# Designing a minibinder against Maturase K

A phenylalanine projects from a helix of Rotaria Maturase K, beside a strand whose backbone is available for pairing. This helix and strand form the site for a 64-residue minibinder. All structures and binding effects described here come from computation, not experiment.

Target sequence: MDPRHLYYTFWNINSRLNHLIVSVNSLQFIIDEEENKELITTLAPHIGLLQVNTWDEIDLREFCNLYSLILARPSSIQLKQIRADTMPNLIYLLLYSNVIFFSPKQLIYDVFSNRFSHLRSARLGYTLVNVLS

Starting binder: MKEKKVEFEFYSEKSKKKYKKTIILESNLSEEKIKKAIDEILDIAEEFAKKNGKFKVDIIYIKQ

In silico complex, binder last:
């Protein structure tokens, strides 16, 4: 079931339904448009796969149980939020094309230094724009 | 015996060519040596971006 549908249909009907919703592990959340911040905050710990296809600057630090992260347009702030201590179970990391001014060095260091103990593969794709300064 | 294979792919939109760099990291490399190797590769990517205005970087990590 789509996490949005689960939230809007059942959240806050009663405490038993809320408890049932949050007992589901490894929900898959694909964000194609701007989402309600309260919904994101409520569901974040229960999301196992997160795919963000928008420019929406979602706080990734709330997603502490991810096994898969796919970002189409990560911001510089979001790239700094992809850390092993907040995402210890991450297995797959995919960054698509994005236009950035600086390579995300800390993330790249952490990946290749095996700081992510469960990481099986990562693809960090981005467009580096003329770094004059 | 046990080596980490690190592949870096650089894609130039201007020339429509892929440049592939493969680095084999020994399993016992210190974090400092890994950072230095990464810095050298990223310096190449920045140099390409300066010459081409923009440059697509595609870094691939696969755990063996």

Residues numbered above 64 belong to the target. The phenylalanine, F112, initially meets binder residues V6, F8, I34, I38, I59 and Y61, while the binder's third strand pairs with the target from A122 to L128. Each round alters the reference, the best design so far.

Round 1. With F55I, the binder is predicted to bind better than the reference. This third-strand position keeps its backbone hydrogen bond to target L128 and now also packs against that leucine, suggesting that a branched aliphatic side chain fits better than a ring. Binder Y61 and K63 each lose a hydrogen bond elsewhere. F55I is carried forward.

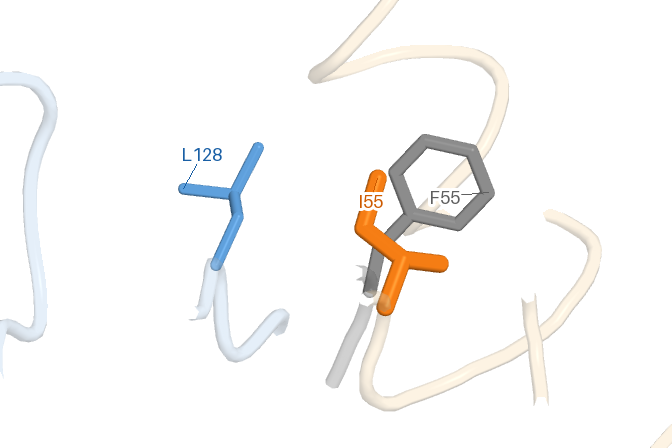
F55I beside target L128, with the old side chain gray, the new one orange and target residues blue. Each close-up shows one of several predicted models, with close polar atoms joined by dashes; the text follows the consensus of the predictions, so the two can differ.

Round 2. The variant carrying L25W, D39S, V57P and K63N falls far below the reference in predicted binding. No reliable pose emerges, so its contacts cannot be read. Binder V57 pairs with the backbone of target Y126, and proline, lacking an amide hydrogen, could disrupt that pairing, although any of the substitutions may contribute.

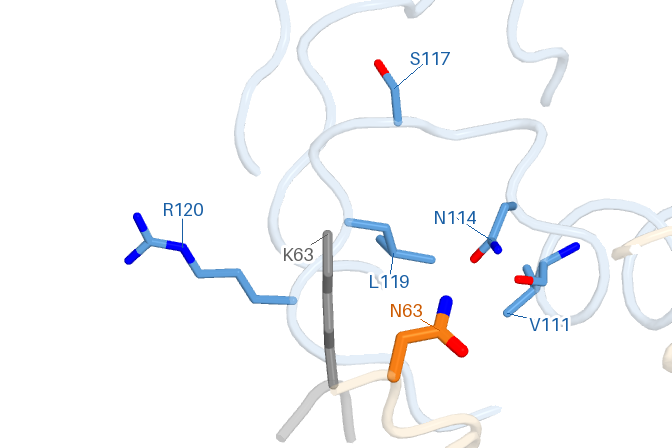
K63N, with the variant laid onto the earlier pose, near target N114, S117, L119 and R120.

Round 3. With F8Y and I34V, predicted binding improves. On the first strand, Y8 gives up the phenylalanine's contact with target F112. On the helix, V34 keeps F112 but leaves target S113. These losses do not explain the gain, and neither substitution can be credited alone. Both enter the reference.

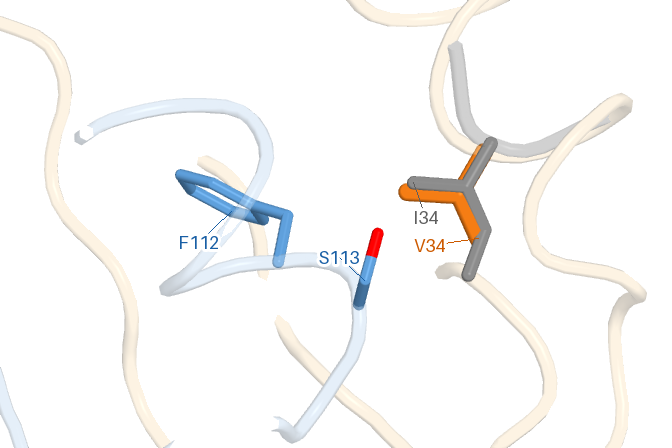
I34V beside target F112 and S113.

Round 4. The K4V and Y61N variant is a worse predicted binder than the reference. Valine cannot make the hydrogen bonds that binder K4 forms with target N114 and the F112 backbone. At the end of the third strand, N61 preserves backbone pairing but loses the tyrosine's packing against target L119, R120 and S121. Either loss could matter.

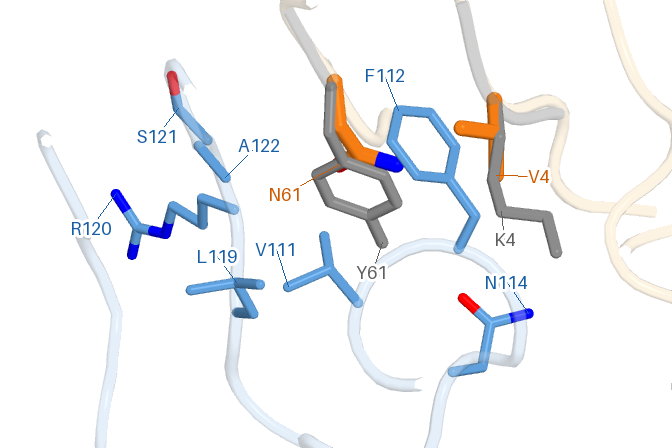
Y61N and K4V near target V111, F112, N114 and L119 through A122.

Round 5. Carrying K5R and I59V, the binder is expected to underperform the reference by a wide margin. Position 5 only grazes target F112 as lysine and has no stable contact as arginine. V59 retains both F112 packing and the backbone bond to target L124. The smaller side chain may fill this nonpolar space less well, but the contacts offer no clear cause.

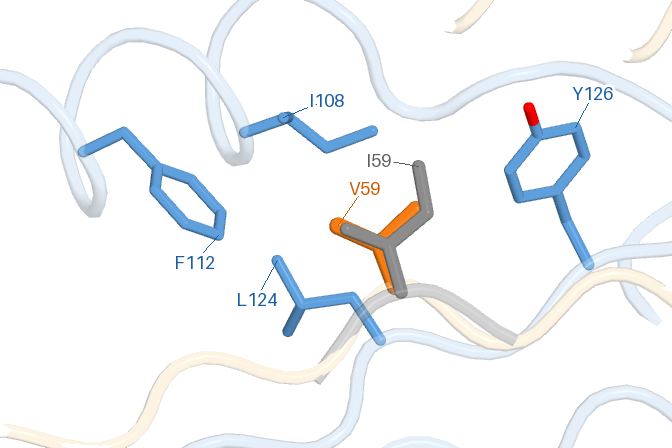
I59V among target I108, F112, L124 and Y126.

Round 6. With L29A, K56S, D58N and I59F, modelled binding improves. The larger F59 reaches target I108 as well as F112, plausibly filling the space between helix and strand. N58 trades a salt bridge with target R123 for a hydrogen bond and packing, while binder E9 takes up a salt bridge to that arginine. Position 29 stays off the interface and position 56 remains marginal. The substitutions share the credit, and all four are kept.

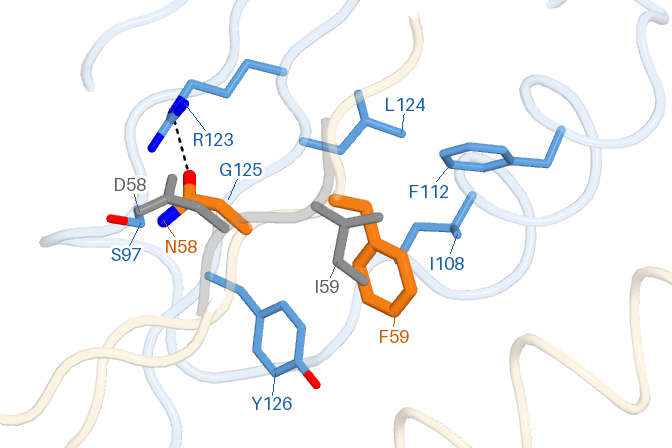
I59F and D58N near target I108, F112, R123, L124 and Y126.

Round 7. The D39S, A45V, G53T and S56M variant is predicted to bind less well than the reference. The short S39 loses the aspartate's hydrogen bond to target Y109 and most of its packing there. T53 gains a backbone bond to target N130, while V45 and M56 only brush the target. The loss at Y109 is one possible cause.

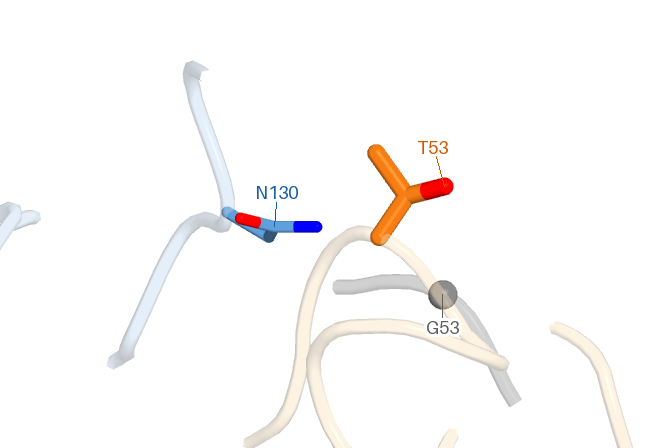
G53T beside target N130.

Round 8. Bearing I41W and E46D, the binder is computed to perform far worse than the reference. The shorter D46 largely withdraws from target L128, and helix position 41 has no stable target contact before or after. This pair alone cannot show which change does the damage.

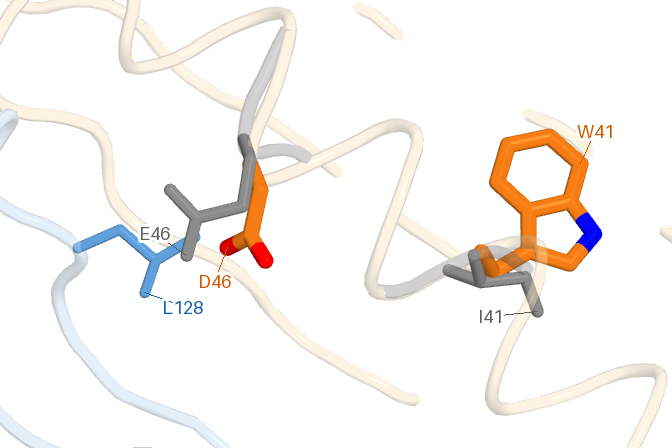
E46D and I41W, with target L128.

Round 9. With I38V, predicted binding holds about steady. This helix residue, now one methyl group smaller, loses target F112 but still packs against I108 and Y109. The reach to F112 appears dispensable here, and the reference keeps isoleucine.

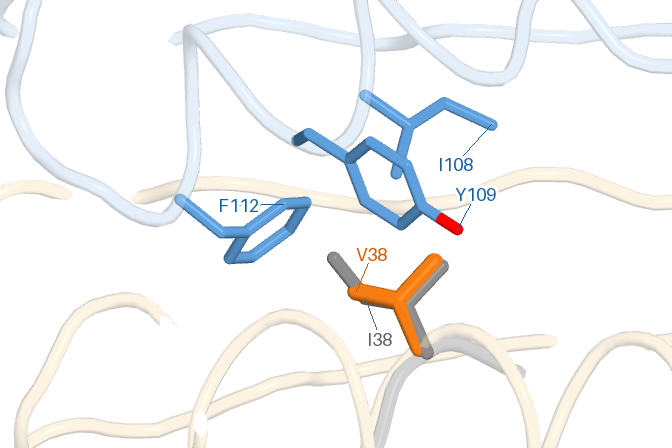
I38V facing target I108, Y109 and F112.

Round 10. The I41W variant is a far worse predicted binder than the reference, so this substitution could account for round 8 by itself. W41 still makes no lasting target contact, yet binder E46, Y61 and K63 all lose interactions. The bulky indole may disturb the binder's own packing and thereby its binding face.

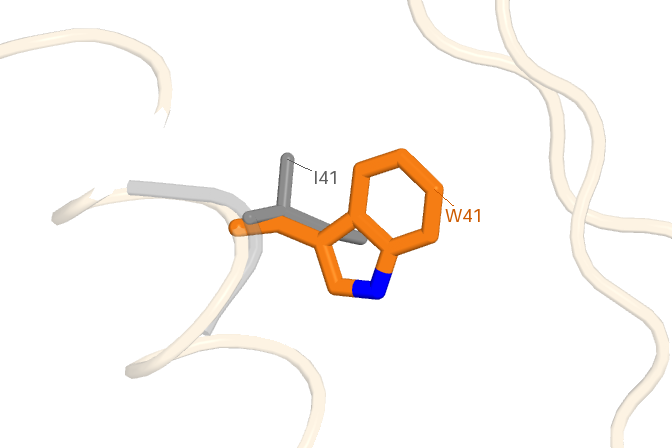
I41W, with no target residue close enough to be drawn.

Round 11. Carrying E46W and K50H, the binder roughly matches the reference in modelled binding. W46 rests on target L128 as the glutamate does, and position 50 only skims target N130 with either side chain. A large ring at this end of the helix seems to add little, and neither change is kept.

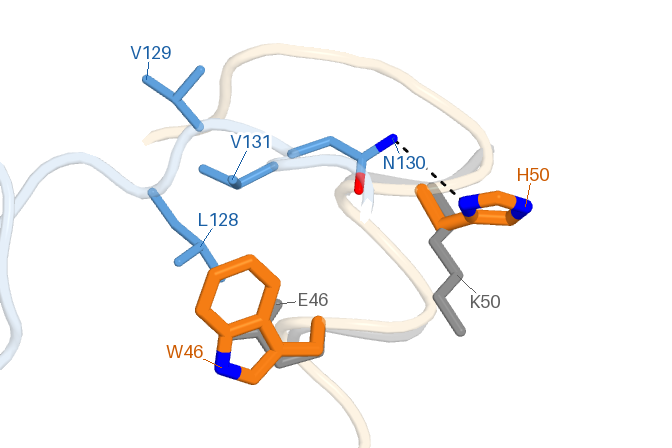
E46W and K50H near target L128, V129 and N130.

Round 12. With S56E and I62T, computed binding stays about level. The longer E56 hydrogen-bonds to target S97 and packs against N98, while T62 remains in slight contact with target R120. The added polar contact may merely replace interactions with water. The reference is unchanged.

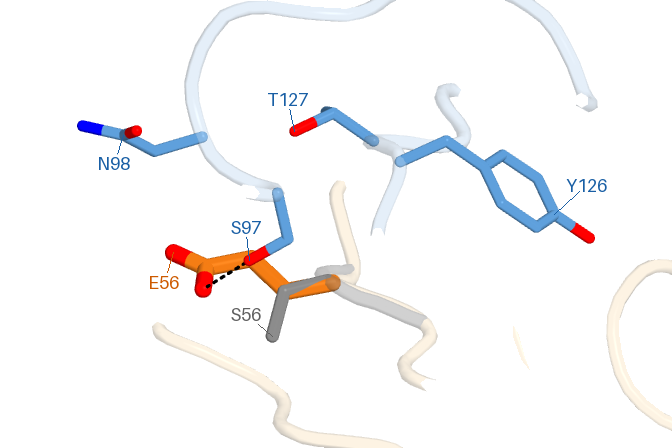
S56E near target S97, N98, Y126 and T127.

Round 13. The E31T, D39E, F59Y and Y61R variant is predicted to be a much worse binder than the reference, and it has no dependable pose. T31 cannot preserve the salt bridge to target R115, while Y59 and R61 would bring a hydroxyl and a charge to the nonpolar patch around target F112. These are plausible causes, but none is isolated.

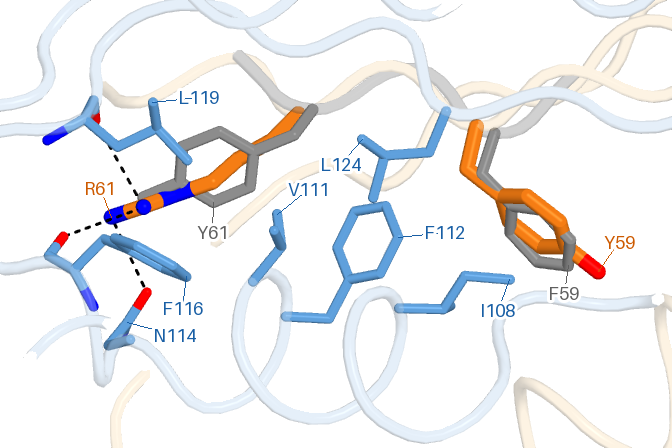
Y61R and F59Y near target I108, V111, F112, L119 and L124.

Round 14. Bearing E46K and I55F, the binder trails the reference badly in predicted binding. K46 scarcely reaches target L128, and binder A49 loses its contact with that leucine. F55 both pairs with and packs against L128, so contact alone is evidently not enough. The result agrees with the preference for isoleucine in round 1, though the lysine may contribute.

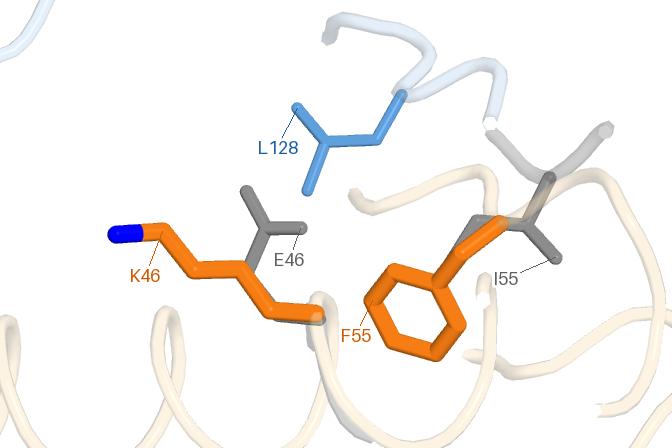
I55F and E46K beside target L128.

Round 15. With E46D, predicted binding is essentially unchanged, and the reference stands. Aspartate gives up most of the packing against target L128 at no apparent cost. This further implicates I41W in round 8.

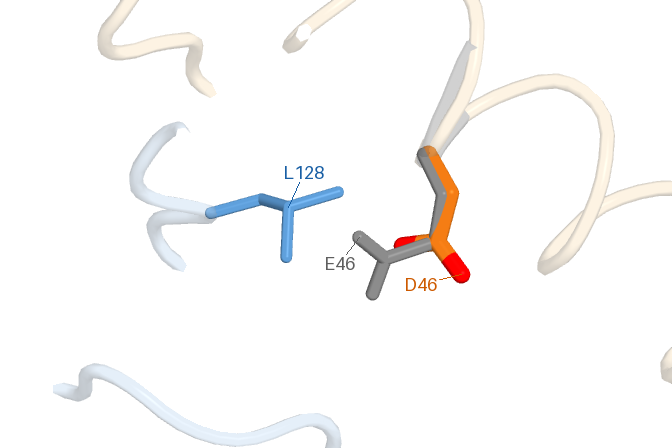
E46D beside target L128.

Round 16. The K35S and S56E variant is expected to bind about as well as the reference. S35 still packs against target Y109, suggesting that the long lysine is unnecessary. E56 again reaches target S97 and N98, while binder K18 comes near the like charge of target R123. Neither substitution is retained.

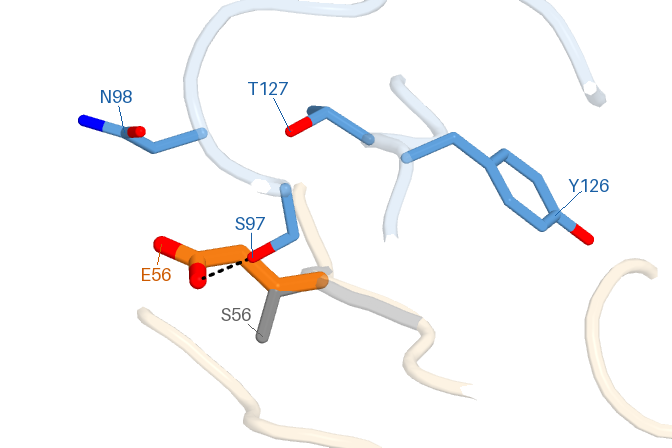
S56E with target S97, N98, Y126 and T127.

Round 17. Carrying V6T, the binder falls far short of the reference in computed binding. Threonine resembles valine in shape and still packs against target F112, but it replaces a methyl with a hydroxyl. Burying that polar group beside the ring, or against the binder's core, probably carries a desolvation cost.

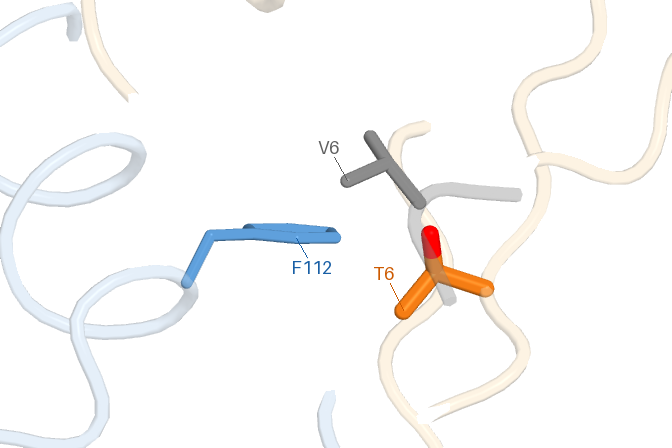
V6T beside target F112.

Round 18. With L42A, A49E, S56I and I60V, modelled binding remains about the same. A42 loses target K105 and most of its contact with Y126, and V60 loosens from target R123. Meanwhile, E49 extends to target V129 and hydrogen-bonds to the N130 backbone, and I56 packs against target S97 and N98. Gains and losses may cancel, and the reference stays.

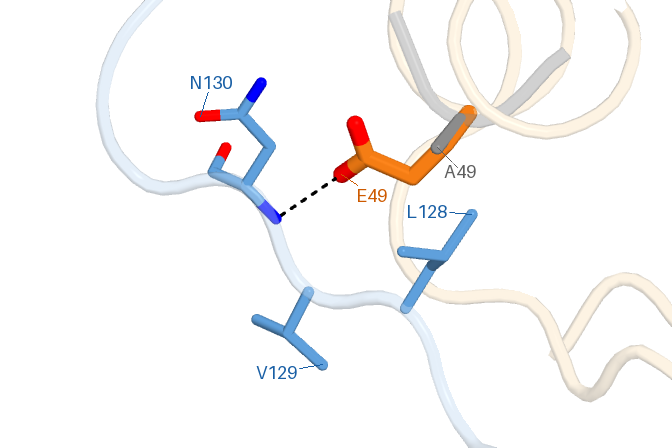
A49E beside target L128, V129 and N130.

Round 19. The I62T variant is about as good a predicted binder as the reference. Isoleucine only grazes target R120 and S121, and threonine only R120. Unlike position 6, this peripheral position appears indifferent to a hydroxyl. The substitution is not kept.

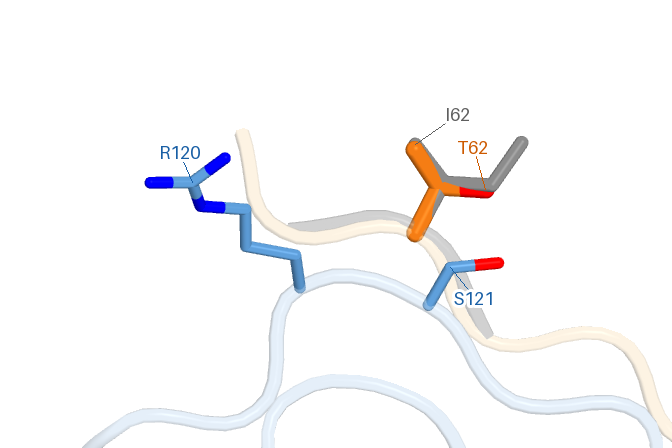
I62T near target R120 and S121.

The best design overall is that of round 6, carrying F8Y, L29A, I34V, F55I, K56S, D58N and I59F. It is predicted to bind far better than the starting design, and its interface is modelled with confidence.

Final binder: MKEKKVEYEFYSEKSKKKYKKTIILESNASEEKVKKAIDEILDIAEEFAKKNGKISVNFIYIKQ

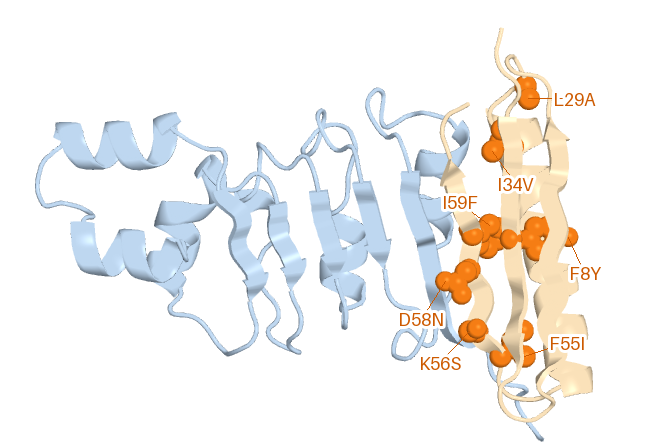
The final complex, with the target pale blue, the binder pale orange and side chains that differ from the start shown as orange spheres.

The predictions favor a binder that pairs a strand with target A122, L124, Y126 and L128, through positions 61, 59, 57 and 55, and surrounds target F112 with hydrophobic side chains. Single substitutions support valine over threonine at binder position 6 and isoleucine over phenylalanine at 55. Combined changes point less firmly to F59 against target I108 and F112, and Y61 across target V111 and L119. Binder V34 and I38 complete the nonpolar face, with valine also tolerated at 38.

Around this core, the best model pairs binder E9 and N58 with target R123, E31 with R115, and D39 with Y109. Binder positions 35, 46, 56 and 62 accept some variation without predicted gain. The predictions argue against tryptophan at binder position 41 and a hydroxyl at 6, and, more tentatively, against proline in the pairing strand or smaller or more polar residues at 59 and 61.